The target is a DNA-binding protein of the MmcQ/YjbR family from Micromonosporaceae, possibly one domain of a larger protein. Its site combines a glutamate-rich helical face with neighboring loops that carry proline and isoleucine, and the binder is a nanobody.

The target sequence is: MTAPGDVPPEVLDRLRPICLGLPETYEEPAWVGTRWRIRKRTIAHVLTVDPDRQPVHARAAAVGQPACLLTFRSPLDEIAGLLATGHPFYKPDWSPNVMGMVLDANTDWEEVGELLTESYCVMAPKRLAARVIPPAPPIG

The starting nanobody is: QVQLQESGGGLVQAGGSLRLSCVASGRSLSSNIPVWFRQAPGKERKFVAAILRRLRMYAESVKGRFTISRDNAKNTVHLQMNSLKPEDTAVYYCHSYRIIKKEEYWGKGTQVTVSS

Structure prediction before any mutation:
């Protein structure tokens, strides 16, 4: 039986290929939930929030029932646009470049892939970020 | 399935400008990384530029001269090429790489010729 705050396995199954497919990323447990990092900088953090147990996270995300939340890093010039979109995006207040997203059955996982790859490029050393685009294959 | 169609190539004098367009069609969302590559005669295909949401990446040889942009409403990616040099002469290919499925798609290319 999973404890409160455990991330659903199917969410982890979606996030792991995205995050661990990025150069030199690694996964570790966070205080709550799971995070992925490059050079000790967090690029993604997923947690399940119960409003009765984590009211600060629940208030930041404007959720009134248990929810799975993903936080990540965004370029500063994208943050206003993401926030203006509204749901599923929200703005955590503990860092200037952190964004949040509510994960649910309607989640656009292709968009998540873009957002987390961008988060990686924000946080990673420039030479590693350049490796996100694979070399051109020979054209047959 | 994604289909890519380039346009905007042609002949231009050195110092001139061209704007390439790449229209993507298909049923999947445009969650791919659009990339421009180019191939000069007798050379291998080389990276030119890519756009990932708000981040733009450029080959060193084109930084400051080329600008990649995306119009999501039209499912179109552009490459604005300014201060063109004869060395920029190549077939320019639109490429789309899907991060999650590791799928890639290529257009047929558009010729850019820069005369002295």
């Amino acid at each position: 039986m999973t404890a409160p705050g455990d991330v659903p396995p199917e969410v982890l199954d979606r996030l792991r290929p995205i995050c661990l497919g990025l150069p030199e990323t690694y996964e570790e447990p966070a205080w709550v939930g799971t995070r992925w990092r490059i050079r000790k900088r967090t690029i993604a953090h997923v947690l399940t929030v119960d409003p009765d147990r984590q009211p600060v996270h629940a208030r930041a995300a404007a959720v009134g029932q248990p929810a799975c939340l993903l936080t990540f890093r965004s370029p500063l010039d994208e943050i206003a646009g993401l926030l203006a979109t509204g749901h599923p995006f929200y703005k955590p207040d503990w860092s200037p470049n952190v964004m949040g997203m509510v994960l649910d059955a309607n989640t656009d996982w292709e968009e998540v892939g873009e957002l987390l790859t961008e988060s990686y490029c924000v946080m990673a050393p420039k030479r590693l970020a350049a490796r996100v685009i694979p070399p051109a294959p020979p054209i047959g | 399935q994604v289909q890519l169609q380039e346009s905007g190539g042609g002949l231009v004098q050195a110092g001139g400008s061209l704007r390439l367009s790449c229209v993507a069609s298909g049923r999947s969302l445009s969650s791919n990384i659009p990339v421009w590559f180019r191939q000069a005669p007798g050379k291998e295909r080389k990276f030119v530029a890519a756009i990932l949401r708000r981040l733009r990446m450029y080959a060193e040889s084109v930084k400051g001269r080329f600008t990649i942009s995306r119009d999501n409403a039209k499912n179109t990616v552009h490459l604005q090429m300014n201060s063109l040099k004869p060395e920029d002469t190549a077939v320019y290919y639109c490429h789309s790489y899907r991060i999650i499925k590791k799928e890639e798609y290529w257009g047929k290319g558009t010729q850019v010729t820069v005369s002295s």

Residues are numbered sequentially along each chain, not by an antibody scheme. All structures here are computed, and every statement about binding is a prediction drawn from a modeled interface rather than a measurement. Each variant mutates one nanobody residue in the best design so far and is compared with that design.

The first variant changes Leu52 to Tyr in CDR2, where the leucine rests against Glu114, Thr117 and Glu118 of the target helix. The mutation is predicted to weaken binding greatly. The model cannot place this variant with confidence, but a plausible reading is that the aromatic ring needs more room than the helix leaves.

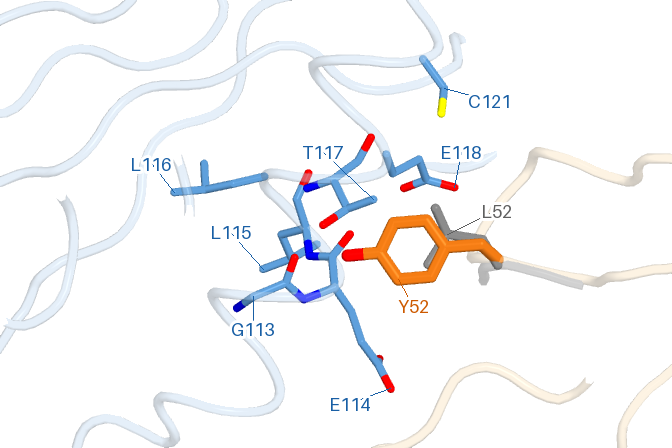
Leu52 to Tyr, laid onto the earlier pose near target Glu114, Thr117 and Glu118, with the old side chain gray, the new one orange and target residues blue. In every panel, a dashed line is a polar contact in that particular model; the description keeps to bonds found in a majority of the models.

Also in CDR2, Ala50 touches the target's Ile133. Changing Ala50 to Ile is computed to be unfavorable, and no reliable pose emerges. Although a larger hydrophobic group can improve packing, a branched side chain may crowd a spot that a methyl group already fills.

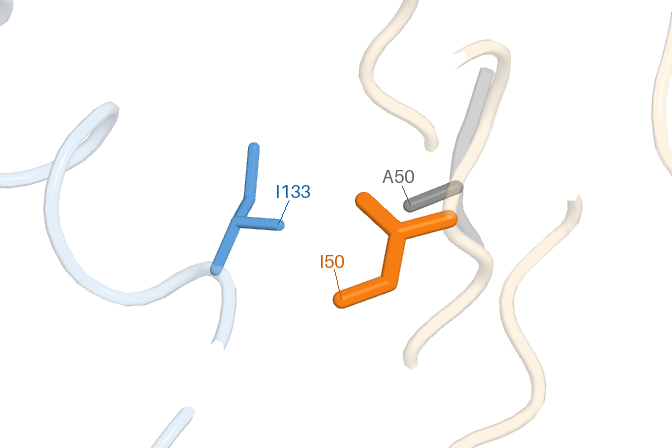
Ala50 to Ile, with target Ile133.

In CDR3, Tyr97 lies against the target's Pro134. With Tyr97 to Pro, the nanobody is predicted to bind far more weakly, and its placement becomes uncertain. Proline removes the aromatic ring and the backbone NH while restricting the chain, any of which could disturb the base of the loop.

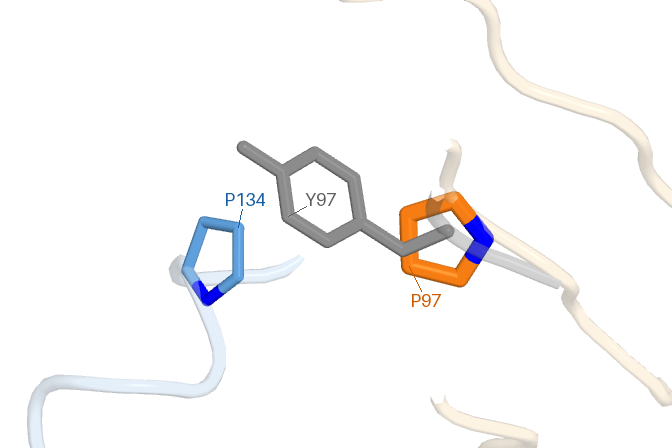
Tyr97 to Pro, laid onto the earlier pose beside target Pro134.

Arg53 of CDR2 forms salt bridges with target Glu78, Glu114 and Glu118 and also contacts Leu115. Mutating Arg53 to Met is predicted to be very harmful. There is no dependable pose to inspect, but methionine offers a long, flexible chain with no way to pair with the surrounding carboxylates.

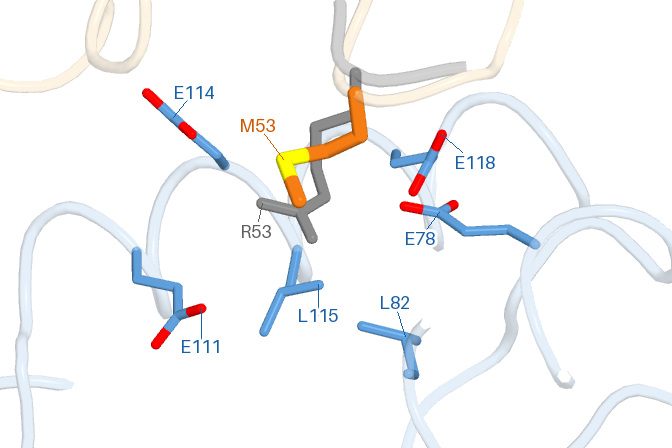
Arg53 to Met, among target Glu78, Glu114, Leu115 and Glu118.

Arg53 to Lys puts a different positive group in the same acidic cluster. This is computed to be strongly unfavorable, again without a trustworthy pose. Charge alone thus seems insufficient. Arginine's longer reach and flat guanidinium, which donates hydrogen bonds in several directions, probably account for the difference.

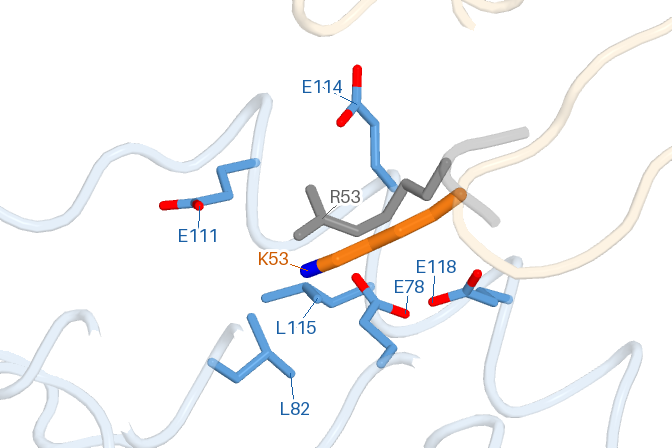
Arg53 to Lys, laid onto the earlier pose among target Glu78, Glu114, Leu115 and Glu118.

The neighboring Arg54 makes a salt bridge with target Asp77, leans on Glu78 and forms a backbone hydrogen bond to Glu118. Arg54 to Ala is predicted to strengthen binding, and the mutation is carried forward. Alanine keeps the backbone bond and the Glu78 contact and adds one with target Pro75. The lost salt bridge may have been worth too little to repay the cost of ordering a long side chain.

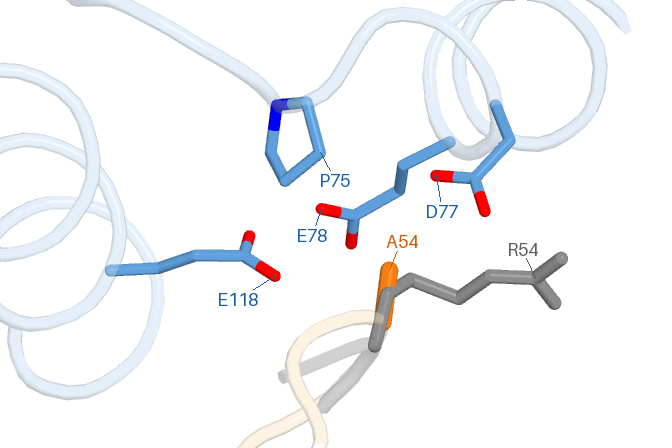
Arg54 to Ala, with target Pro75, Asp77, Glu78 and Glu118.

The next variant changes Tyr97 to Asn, replacing the ring beside target Pro134 with a small amide. It is predicted to bind more weakly. Asparagine still reaches Pro134, but the nanobody's Ile33 loses contact with target Ile133. Taken with the proline result, this suggests that the ring provides packing or loop support that smaller residues cannot.

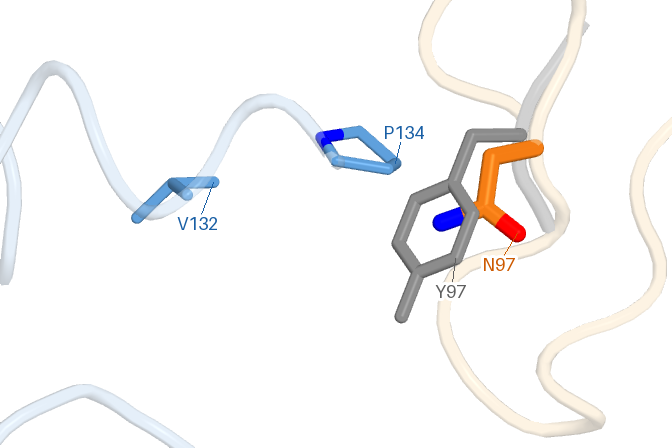
Tyr97 to Asn, near target Val132 and Pro134.

Lys101 in CDR3 has no consistent contact with the target. Changing Lys101 to Ser is computed to be favorable, and this variant becomes the best design so far. Serine hydrogen-bonds to target Glu110 through both side chain and backbone. The nanobody's Ile99 and Ile100 gain backbone bonds to the same glutamate, and Arg98 settles against it, although Ile33 loses target Ile133 and Leu52 loses target Glu114. A small polar residue apparently lets the loop close around the carboxylate.

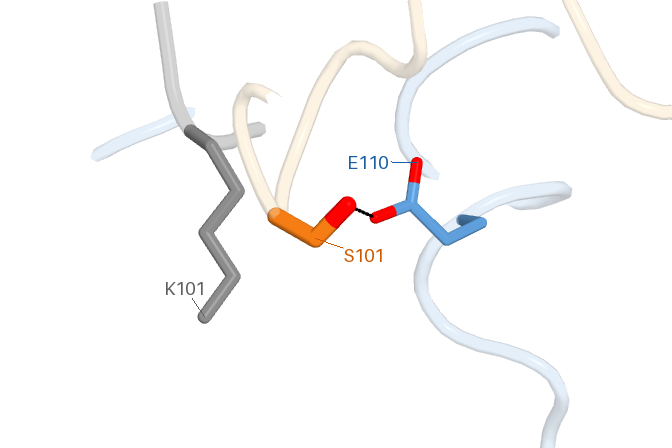
Lys101 to Ser, with target Glu110.

In CDR1, Asn32 only grazes target Glu114. Asn32 to Gly is predicted to be helpful and is retained. Glycine makes equally marginal contact, so the contacts do not explain the gain. Its greater backbone freedom may ease the shape of the loop.

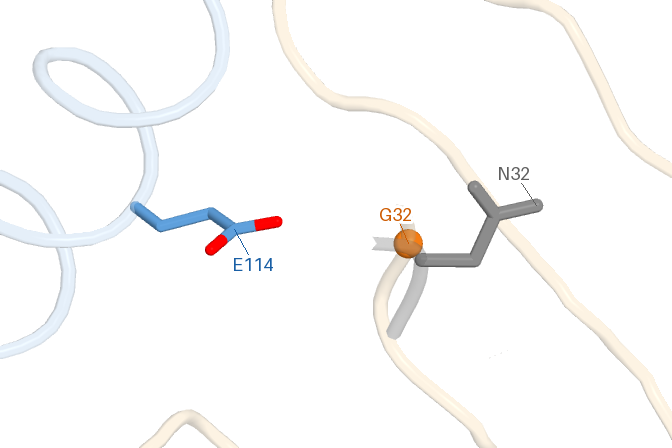
Asn32 to Gly, near target Glu114.

Beside it, Ser31 now just brushes target Glu114. Ser31 to Arg is predicted to leave binding about the same and is not adopted. Arginine forms salt bridges with target Asp108 and Glu111 and lies against Glu110, while the nanobody's Gly32 gains a backbone bond to target Glu114. These ion pairs may barely offset the cost of displacing water and fixing the side chain.

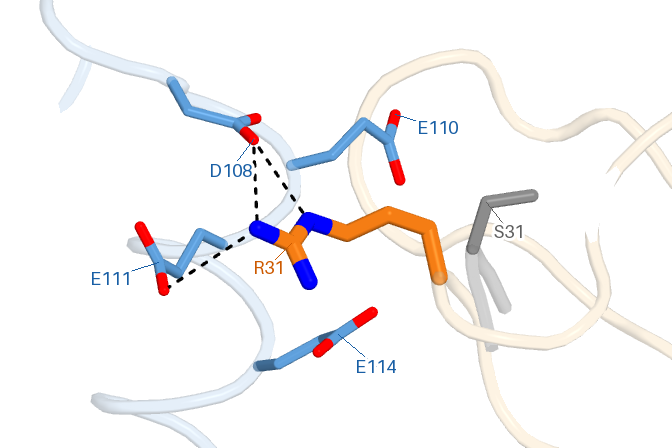
Ser31 to Arg, with target Asp108, Glu110, Glu111 and Glu114.

Ile33, also in CDR1, no longer has a lasting contact with the target. Ile33 to Met is predicted to be harmless but brings no clear gain, so isoleucine stays. Methionine reaches target Pro134, and the nanobody's Gly32, Leu52 and Ile100 add contacts along the helix, while Ser101 loses its side-chain bond to target Glu110. The gains and the loss may roughly cancel.

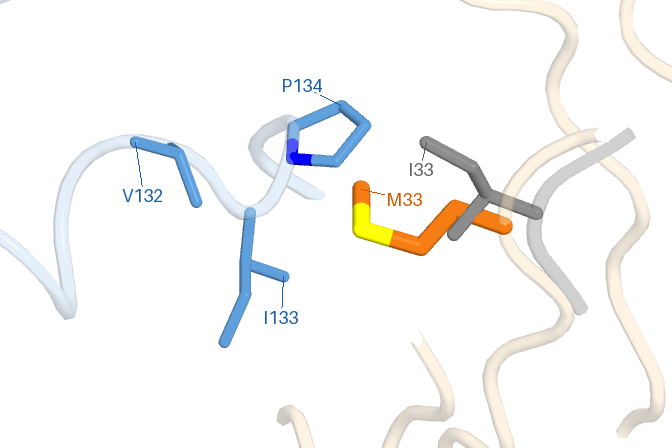
Ile33 to Met, beside target Val132, Ile133 and Pro134.

Ser101 to Tyr replaces the CDR3 residue whose hydroxyl and backbone both bond to target Glu110. The mutation is predicted to weaken binding. Tyrosine merely rests against the glutamate, and new contacts elsewhere, including a salt bridge from the nanobody's Arg53 to target Glu118, do not compensate. Like lysine, it is probably too large for the close hydrogen bonding that serine allows.

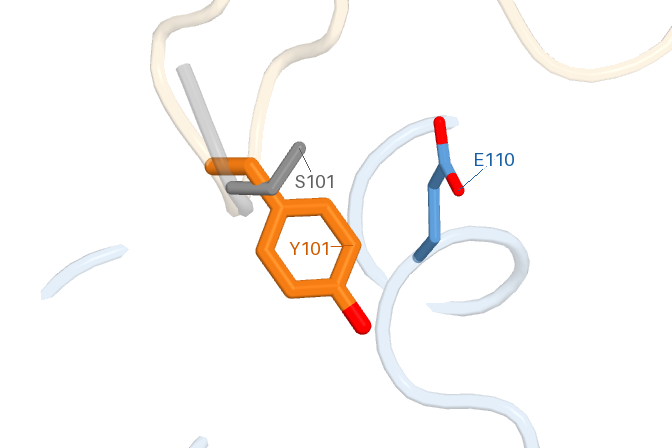
Ser101 to Tyr, with target Glu110.

Leu52 in CDR2 at this stage contacts target Thr117 and Glu118. Leu52 to Val is computed to be roughly neutral, and leucine remains. Valine preserves both contacts, while the nanobody's Met57 reaches target Cys121 and Gly32 bonds to target Glu114. Given the tyrosine result, the position appears to accept a smaller aliphatic group much more readily than a bulky ring.

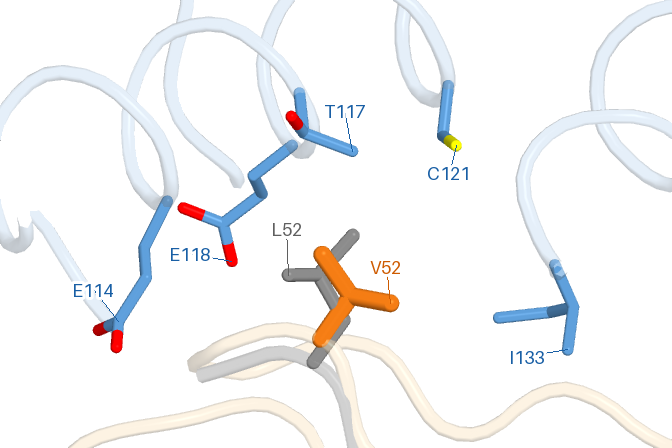
Leu52 to Val, near target Glu114, Thr117, Glu118 and Cys121.

Ala54 sits against target Pro75 and Glu78, with its backbone bonded to Glu118. Ala54 to Arg, which restores the starting residue, is computed to be unfavorable. Arginine keeps these contacts and the neighboring Arg53 pairs with target Glu118, but the salt bridge to target Asp77 does not return. The long side chain seems to add little that alanine does not supply, in agreement with the earlier exchange.

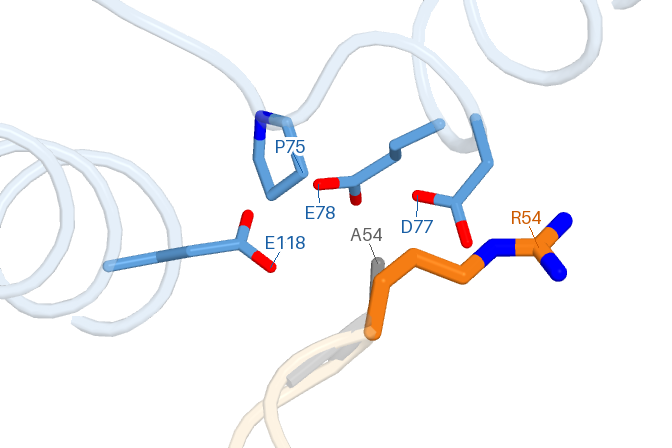
Ala54 to Arg, with target Pro75, Asp77, Glu78 and Glu118.

Ile99 in CDR3 covers target Gly113 and Glu114 and forms a backbone bond to Glu110. With Ile99 to Asn, the design is predicted to bind much more weakly. Asparagine only skims target Leu22 and Thr117, and the backbone bonds from positions 99 to 101 to target Glu110 vanish. Other contacts shift too, bringing the nanobody's Lys63 near the like charge of target Lys126. Isoleucine probably seats the loop by covering the helix where glycine leaves it open.

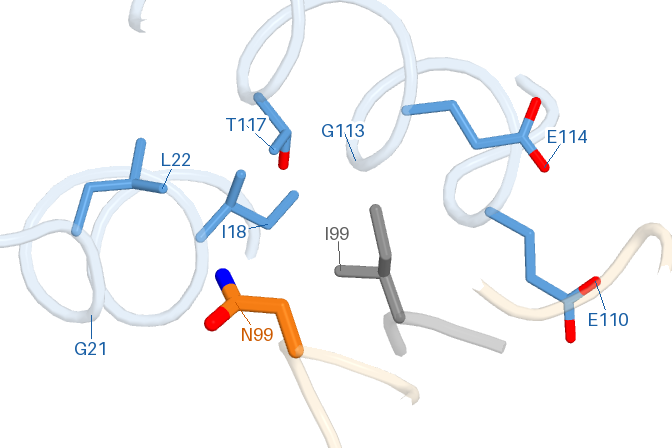
Ile99 to Asn, near target Leu22, Glu110, Gly113, Glu114 and Thr117.

The adjacent Ile100 touches target Ile18 and Glu110, bonding to the latter through its backbone. Ile100 to Phe is predicted to make little difference and is not carried forward. The ring extends to target Arg14 and Trp109 while the existing contacts persist. There seems to be room for a larger hydrophobic group here, but no evident reward.

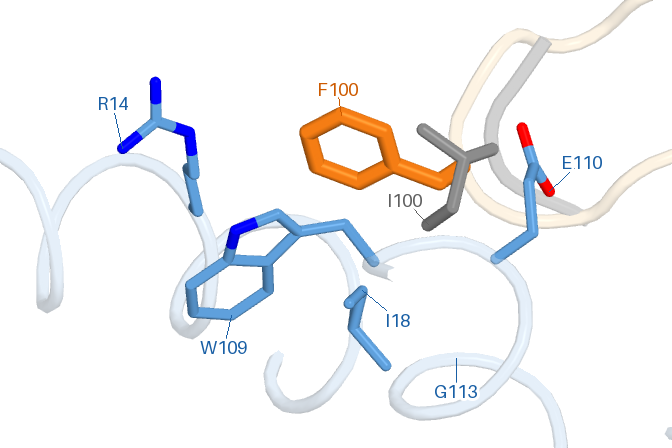
Ile100 to Phe, with target Arg14, Ile18, Trp109 and Glu110.

The best design overall combines Arg54 to Ala, Lys101 to Ser and Asn32 to Gly. It has a confidently modeled interface and is predicted to bind far more tightly than the starting nanobody.

Its sequence is: QVQLQESGGGLVQAGGSLRLSCVASGRSLSSGIPVWFRQAPGKERKFVAAILRALRMYAESVKGRFTISRDNAKNTVHLQMNSLKPEDTAVYYCHSYRIISKEEYWGKGTQVTVSS

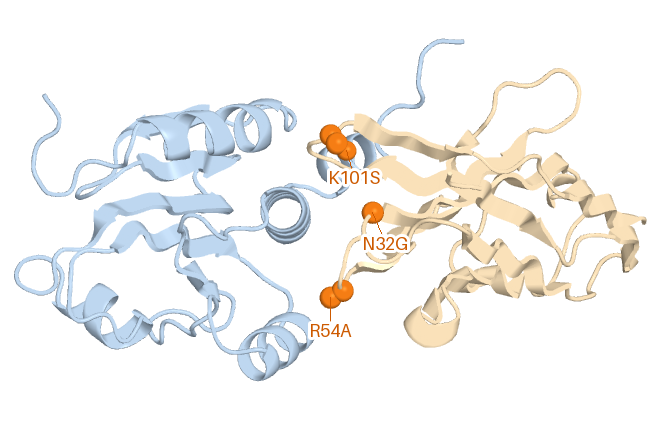
The final complex, with the target pale blue, the nanobody pale orange and the side chains at the mutated positions 32, 54 and 101 as orange spheres.

The predictions favor a binder that meets this target's glutamates with well-fitted polar groups. In CDR2, position 53 needs arginine, which in the final model pairs with target Glu78, Glu111 and Glu114. In CDR3, Arg98, the backbone of residues 99 to 101 and a small serine at 101 gather around target Glu110.

Nonpolar packing supports these polar contacts. The models favor isoleucine at nanobody position 99, accept isoleucine or phenylalanine at 100 and leucine or valine at 52, and prefer a small residue at 50, which joins Phe47 and Met57 against target Ile133. Alanine at 54, glycine at 32 and tyrosine at 97 are also preferred, though the last two make little direct contact in the final model.

The predictions argue against extra bulk at nanobody positions 50, 52 and 101, a polar amide at 99, and lysine or methionine at 53. Nor do they reward positive charge simply because the site is acidic: arginine brings no computed gain at 31, and alanine and serine outperform the basic residues at 54 and 101.